User: The target is the protein-export chaperone SecB from Micrococcaceae: MPKSQPELRELAARVAGSANLLDVRMLKTTVEHRGFPSGEYPMTYTLDIQPSAQFNEERHSLVVTSDFRMDMGEVMGDDRDGDVSEIATLEFTYVALFDTPQGVTFEADELNSFGATTGIFSIYPYAREYVQDMTGRLGLPPLTLDVYRVPASVNVQNNEADS
The starting binder is this nanobody: QVQLVESGGGLVQSGDSLRLSCTASGRISEFLAIGWYRQAPGKRRELVADILLFGYLNYADSVKGRFTISRDNTKDTVYLQMNSLKPEDTAVYYCNAERMFTGTEYWGKGTQVTVSS

Predicted structure:
């Protein structure tokens, strides 16, 4: 059952009220030049973000990992939905480490909602900086990612990680 | 499969120091966390100290200022220096490591620390 944005915010608030961000670091990156733009048409991109949260109650550790995949292209022709010529792919992973107080516990849906909201918000500025830097290294116009907006609804994964 | 082997436990007097070691069969730099738990008879297991991602240190309130955790990545070994030991520190001390992504935990067999009055 998908959760609305207000429901995600409410679930995440229980975690966010207890968590302090300690650090954010990149774990992995892969950059691939797929082609060179003609310069005749606008550049476009897609961005897929897959967060996950890992909490250990006895250790009081909370870790959000976010995998990013960006596919960059040039739209061919006059139609914004036209064919896309592939230019580059960026795949990268950031990790955020949070501290939590002793004695707090969280449910899986609270952790997942935290990862999909506050977790991504904490990581996203690092991703924005990385993309801007990397587009420069690729010889493309620098790209500054817009603000992150939580999707209108998000499926909360079933508790398979608890198995 | 990672094995964790503790050493350094024993019987000491109140106020003494003791150093525990835990050697891993794999690279300790790849764990999300590695450190020490303890369990006294009739009590719940509790975190004593660990080293988290990026070198952040975590200590139980009861041991802060007395215990120091450290590691040597070249030897894949984590240490617990226990100073100013008290009878309340008497417990079996277990080495523990948690893998990133999967959350898999590995446990040593434990080493007994006994602090007499």
């Amino acid at each position: 059952m998908p959760k609305s944005q207000p429901e995600l915010r409410e679930l995440a608030a229980r975690v966010a009220g207890s968590a302090n961000l300690l650090d954010v670091r990149m774990l992995k990156t892969t950059v691939e030049h797929r082609g060179f733009p003609s310069g005749e048409y606008p550049m476009t991109y897609t961005l897929d973000i897959q967060p996950s949260a890992q909490f250990n109650e006895e250790r009081h550790s909370l870790v959000v990992t976010s995998d990013f995949r960006m596919d960059m292209g040039e739209v061919m022709g006059d139609d914004r939905d036209g064919d896309v010529s592939e230019i580059a792919t960026l795949e990268f992973t950031y990790v955020a480490l949070f501290d939590t107080p002793q004695g707090v516990t969280f449910e899986a849906d609270e952790l997942n909602s935290f990862g999909a909201t506050t977790g991504i918000f904490s990581i996203y500025p690092y991703a924005r900086e990385y993309v801007q830097d990397m587009t420069g290294r690729l010889g493309l116009p620098p790209l500054t990612l817009d603000v992150y907006r939580v999707p209108a609804s998000v499926n909360v994964q079933n508790n398979e990680a608890d198995s | 499969q990672v094995q964790l082997v503790e050493s350094g436990g024993g019987l000491v007097q109140s106020g003494d120091s003791l150093r525990l070691s835990c050697t891993a069969s794999g690279r300790i730099s790849e764990f999300l966390a590695i450190g020490w738990y303890r369990q006294a008879p009739g009590k719940r297991r509790e975190l004593v100290a660990d080293i988290l991602l990026f070198g952040y240190l975590n200590y139980a309130d009861s041991v802060k200022g007395r215990f120091t955790i450290s590691r040597d990545n070249t030897k894949d070994t984590v240490y617990l220096q226990m100073n100013s030991l008290k009878p309340e520190d008497t417990a079996v001390y277990y080495c523990n490591a948690e893998r990133m992504f999967t959350g898999t935990e590995y446990w040593g067999k434990g080493t007994q620390v006994t602090v007499s009055s």
How does it sit?

Advisor: Every structure and binding effect here is predicted; none comes from measurement. Numbering runs sequentially along each chain, without an antibody scheme.

The nanobody covers a face of the target's strands and an adjoining helix. Its Asp50, Glu98 and Glu105 form salt bridges with the target's Arg59, while its Arg45 pairs with Glu58. In CDR2, Leu52, Phe54 and Tyr56 lie against the target's Leu97. In CDR3, Met100 and Phe101 rest on the target's Leu27.

User: Does mutating alanine 33 to glycine and methionine 100 to leucine reduce binding?

Advisor: No, predicted binding increases, and both mutations enter the parent sequence. In CDR1, Ala33 presses on the target's Arg59, which Gly33 only brushes. Met100 rests on the target's Leu27 and Val95, whereas Leu100 lightly touches these plus Gln54, Val63 and Thr65. The binder's Leu32 gains contact with Gln54, while its Glu105 loses the bridge to Arg59. These contacts don't clearly explain the gain, and neither mutation can be credited alone.

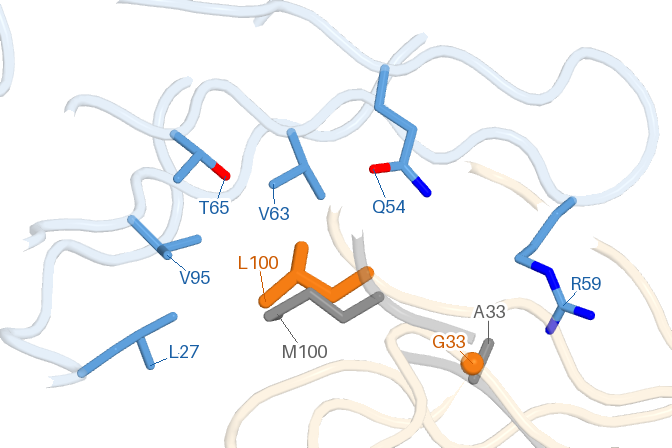
Alanine 33 to glycine and methionine 100 to leucine near the target's Leu27, Arg59 and Val95, with old side chains gray, new ones orange and target residues blue. Only one of the repeated predictions is pictured each time, with dashes for its possible hydrogen bonds; a bond that most other predictions lack is treated as absent in the text.

User: How does leucine 100 to serine compare with the parent sequence?

Advisor: It probably underperforms by a wide margin. Leu100 grazes a largely nonpolar target patch around Leu27, Val63 and Val95, but the serine design has no reliable modelled placement. A small polar side chain may cover that patch poorly.

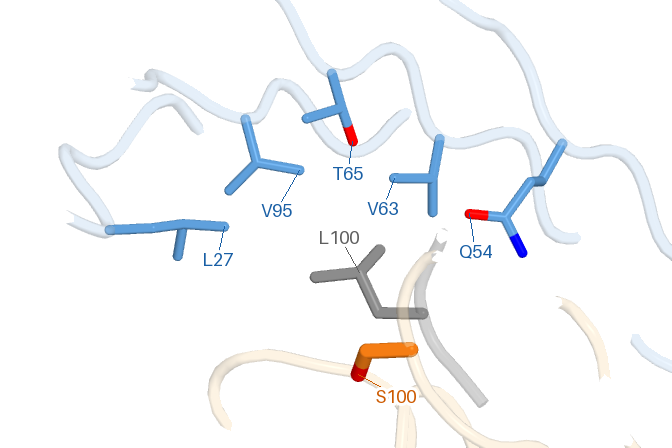
Leucine 100 to serine, with the target's Leu27, Val63 and Val95.

User: Is asparagine 58 to lysine an upgrade or a downgrade?

Advisor: A predicted upgrade, and it joins the parent sequence. In CDR2, Asn58 hydrogen-bonds to the backbone of the target's Arg59. Lys58 keeps that bond, adds another to the His60 backbone and forms a salt bridge with the target's Asp99. Its reach and positive charge plausibly explain the gain.

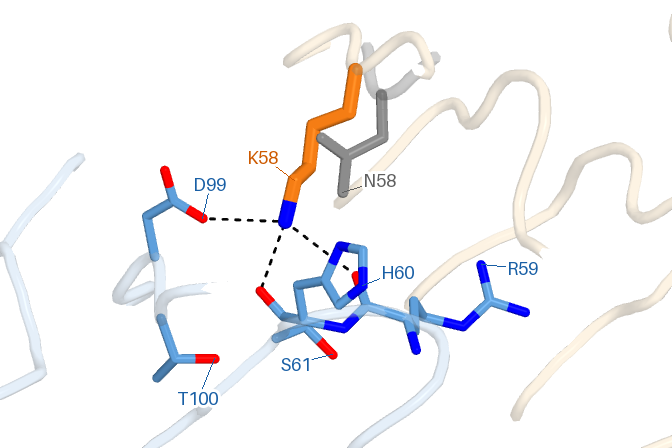
Asparagine 58 to lysine, with the target's Arg59, His60 and Asp99.

User: Characterise the outcome of glycine 33 to valine with glutamate 98 to aspartate.

Advisor: Severely impaired binding is predicted. In the parent sequence, Gly33 skims the target's Arg59, while Glu98 pairs with that arginine and hydrogen-bonds to Gln54 and Asn56. The new design cannot be placed with confidence. Valine might crowd Arg59, or aspartate might fall short of its partners; their effects can't be separated.

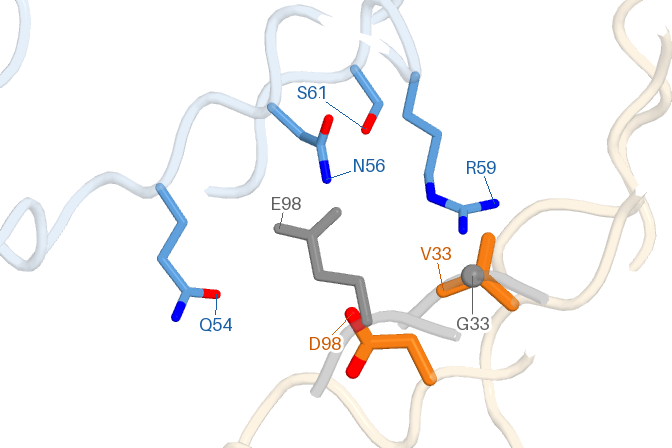
Glycine 33 to valine and glutamate 98 to aspartate, with the target's Gln54, Asn56 and Arg59.

User: Does leucine 100 to serine with glycine 103 to alanine weaken binding?

Advisor: Yes, predicted binding drops sharply. Ser100 grazes only the target's Gln54, abandoning the nonpolar patch, and Ala103 loses glycine's faint contact with Gln54. New contacts from the binder's Phe101 and Thr102 don't compensate. Since serine also fares badly alone, it is the likelier cause.

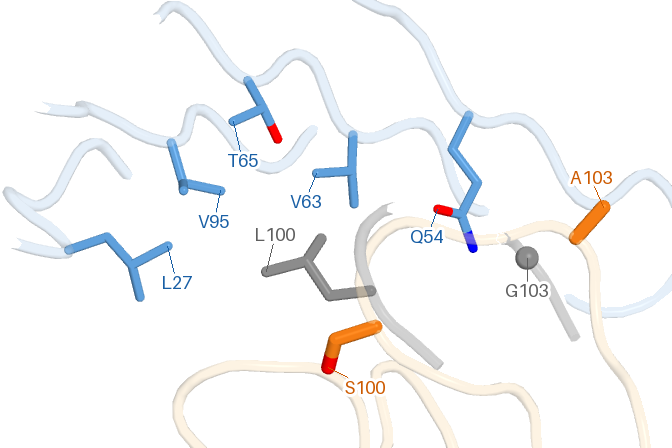
Leucine 100 to serine and glycine 103 to alanine, with the target's Leu27, Gln54 and Val95.

User: Evaluate leucine 32 to phenylalanine with aspartate 50 to histidine.

Advisor: This design probably underperforms the parent sequence. Phe32 spreads beyond leucine's contact with the target's Val63, reaching Ser61 and Leu62. His50, however, replaces the salt bridge to the target's Arg59 with a hydrogen bond. The binder's Arg45 also loses its salt bridge, and Lys58 its backbone bonds. Removing the charge may outweigh the extra packing, though neither mutation is isolated.

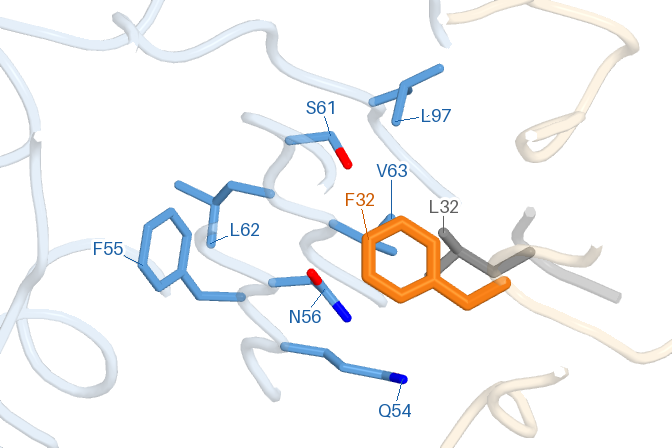
Leucine 32 to phenylalanine, with the target's Gln54, Ser61, Leu62 and Val63.

User: Is phenylalanine 101 to leucine a step up or down?

Advisor: Neither; a sideways move in the predictions, so the parent sequence stays. Leu101 loses the ring's contact with the target's Leu27 but still rests on Thr65 and bonds to Gln54 through its backbone. The ring seems dispensable.

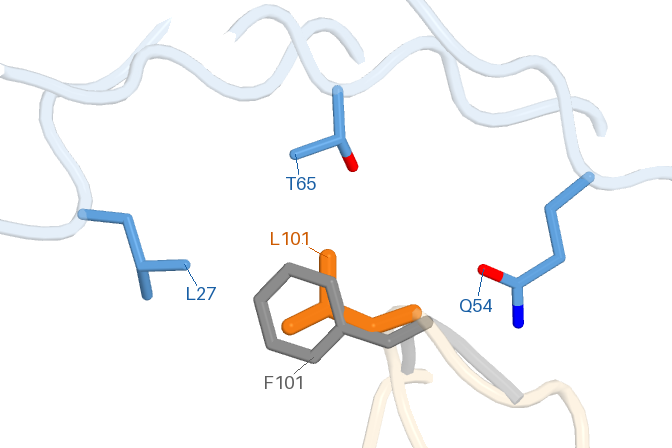
Phenylalanine 101 to leucine, with the target's Leu27, Gln54 and Thr65.

User: What is the outcome of aspartate 50 to tyrosine?

Advisor: Impaired predicted binding. Tyr50 lies against the target's Arg59 and hydrogen-bonds to it, but the salt bridge is gone. The binder's Leu52 and Asn96 lose Arg59 too, and its Arg45 loses Glu58, although other contacts form. A bulky neutral ring apparently suits this spot less than a compact acid.

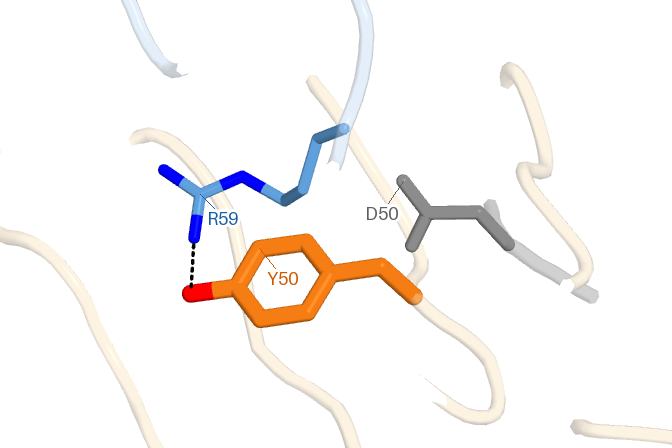
Aspartate 50 to tyrosine, with the target's Arg59.

User: Does glycine 103 to lysine reduce binding?

Advisor: No, predicted binding holds, and the parent sequence is unchanged. Where Gly103 only brushes the target's Gln54, Lys103 leans on it and on Ala161, near the chain's end. This CDR3 position seems to have room, but the added charge finds no partner.

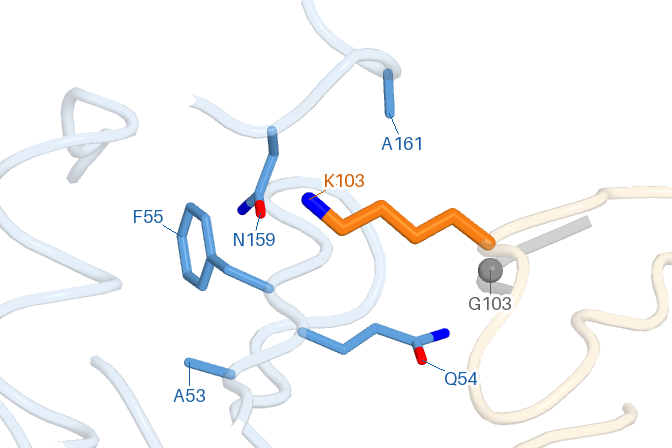
Glycine 103 to lysine, with the target's Gln54 and Ala161.

User: How does leucine 52 to threonine with tyrosine 56 to phenylalanine compare?

Advisor: It probably falls far below the parent sequence. Leu52 sits against the target's Arg59 and Leu97, whereas Thr52 only grazes Leu97. Phe56 still touches the target's Leu22 and Leu97 but, lacking the hydroxyl, loses the bond to Leu22's backbone and the contact with Asp23. Either loss could loosen CDR2's hold.

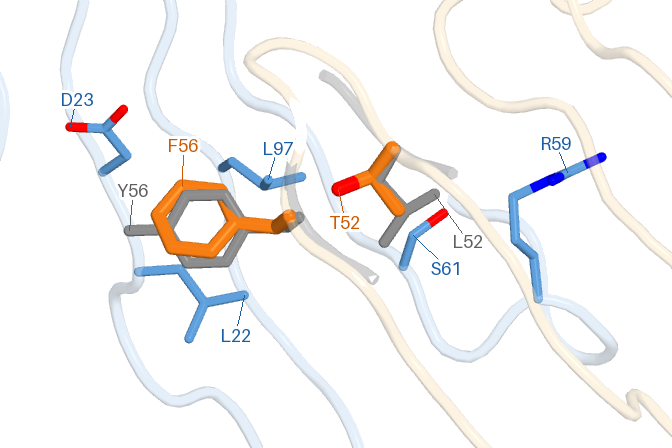
Leucine 52 to threonine and tyrosine 56 to phenylalanine, with the target's Leu22, Asp23, Arg59 and Leu97.

User: Is tyrosine 56 to arginine an upgrade or a downgrade?

Advisor: Neither; predicted binding is about level, and tyrosine stays. Arg56 gives up the target's Asp23 and Leu97 but still contacts Leu22 and hydrogen-bonds to its backbone. That suggests a long hydrogen-bond donor serves here even without a ring.

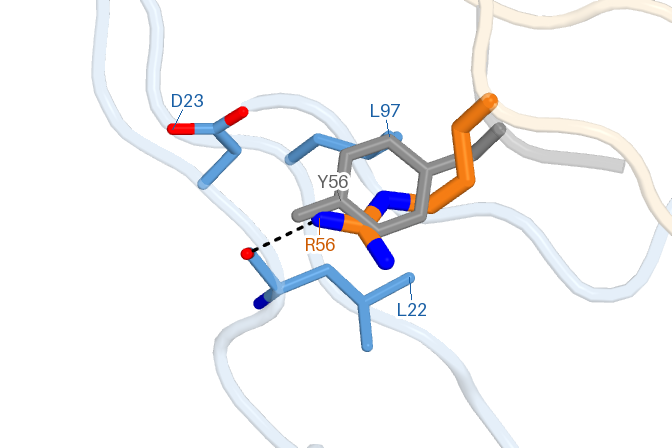
Tyrosine 56 to arginine, with the target's Leu22, Asp23 and Leu97.

User: Characterise the outcome of phenylalanine 101 to arginine.

Advisor: Improved predicted binding, making this the new parent sequence. Arg101 keeps the backbone bond to the target's Gln54 and trades packing on Leu27 and Thr65 for a salt bridge with Asp67. As leucine here makes little difference, the charge pair is the likely benefit.

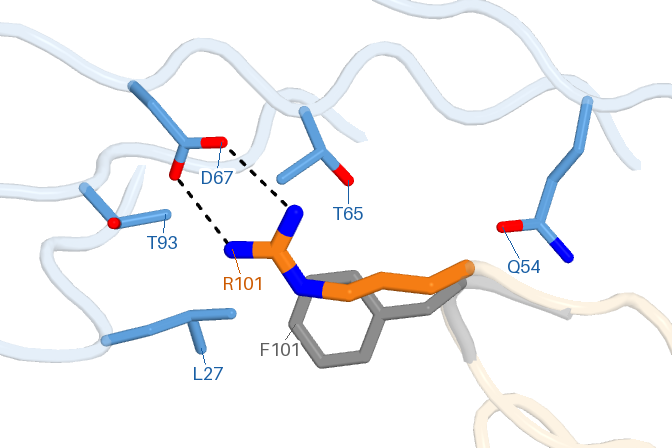
Phenylalanine 101 to arginine, with the target's Leu27, Gln54, Thr65 and Asp67.

User: Does alanine 97 to proline weaken binding?

Advisor: Yes, the predicted loss is large. Either residue only skims the target's Arg59, so direct contact explains little. Elsewhere, the binder's Asp50 and Leu52 stop packing on Arg59 and its Leu32 leaves Gln54, while other contacts appear. Proline restricts the backbone and lacks an amide hydrogen, so it may distort the base of CDR3.

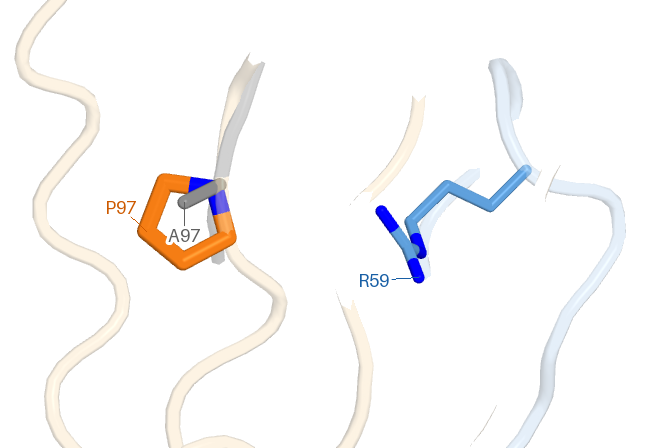
Alanine 97 to proline, with the target's Arg59.

User: Evaluate glutamate 98 to glutamine against the parent sequence.

Advisor: It probably underperforms. Gln98 hydrogen-bonds to the target's Asn56 and Arg59, but loses the bond to Gln54 and the salt bridge with Arg59. The side chains are similar in size, which points to the negative charge mattering.

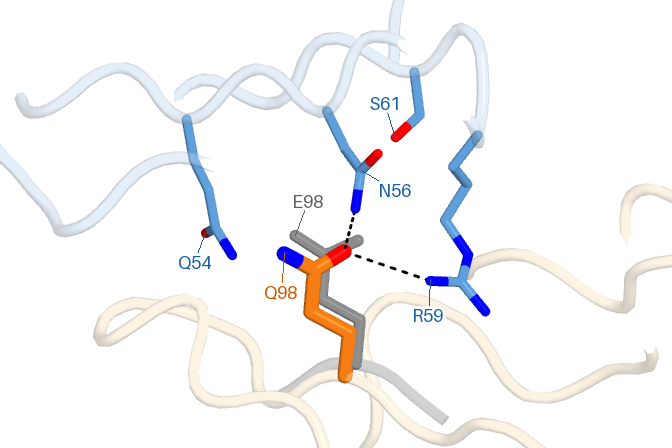
Glutamate 98 to glutamine, with the target's Gln54, Asn56 and Arg59.

User: Is aspartate 50 to glutamate a step up or down?

Advisor: A predicted downgrade. Glu50 keeps both the packing and the salt bridge with the target's Arg59, but the binder's Lys58 loses its bond to that residue's backbone. Charge alone seems insufficient, and the extra length may disturb the fit.

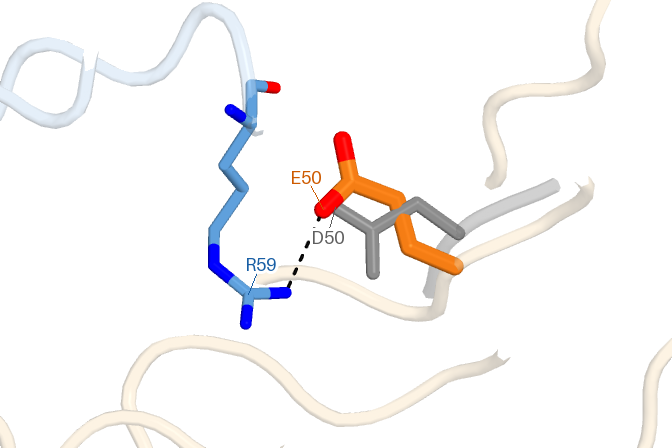
Aspartate 50 to glutamate, with the target's Arg59.

User: Which design is best overall, and what does this target want?

Advisor: The best carries alanine 33 to glycine, asparagine 58 to lysine, methionine 100 to leucine and phenylalanine 101 to arginine. It is predicted to bind far better than the start, with a confidently modelled interface.

Its sequence is: QVQLVESGGGLVQSGDSLRLSCTASGRISEFLGIGWYRQAPGKRRELVADILLFGYLKYADSVKGRFTISRDNTKDTVYLQMNSLKPEDTAVYYCNAERLRTGTEYWGKGTQVTVSS

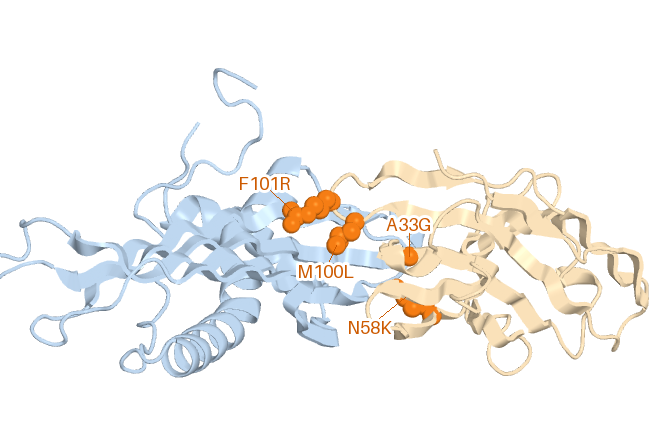
The whole final complex, with the target pale blue, the binder pale orange and side chains that differ from the start as orange spheres.

The predictions favor acids of the right length around the target's Arg59, namely Asp50 and Glu98. They also favor long positive side chains that reach the target's aspartates: Lys58 for Asp99 and Arg101 for Asp67. Binder position 100 appears to need a nonpolar residue such as leucine, and position 56 accepts tyrosine or arginine, both donors to the backbone of the target's Leu22. Gly33 and Leu52 are worth keeping, though the evidence comes only from paired mutations.

The predictions argue against serine at 100, proline at 97, neutral replacements for either acid, and a longer acid at 50.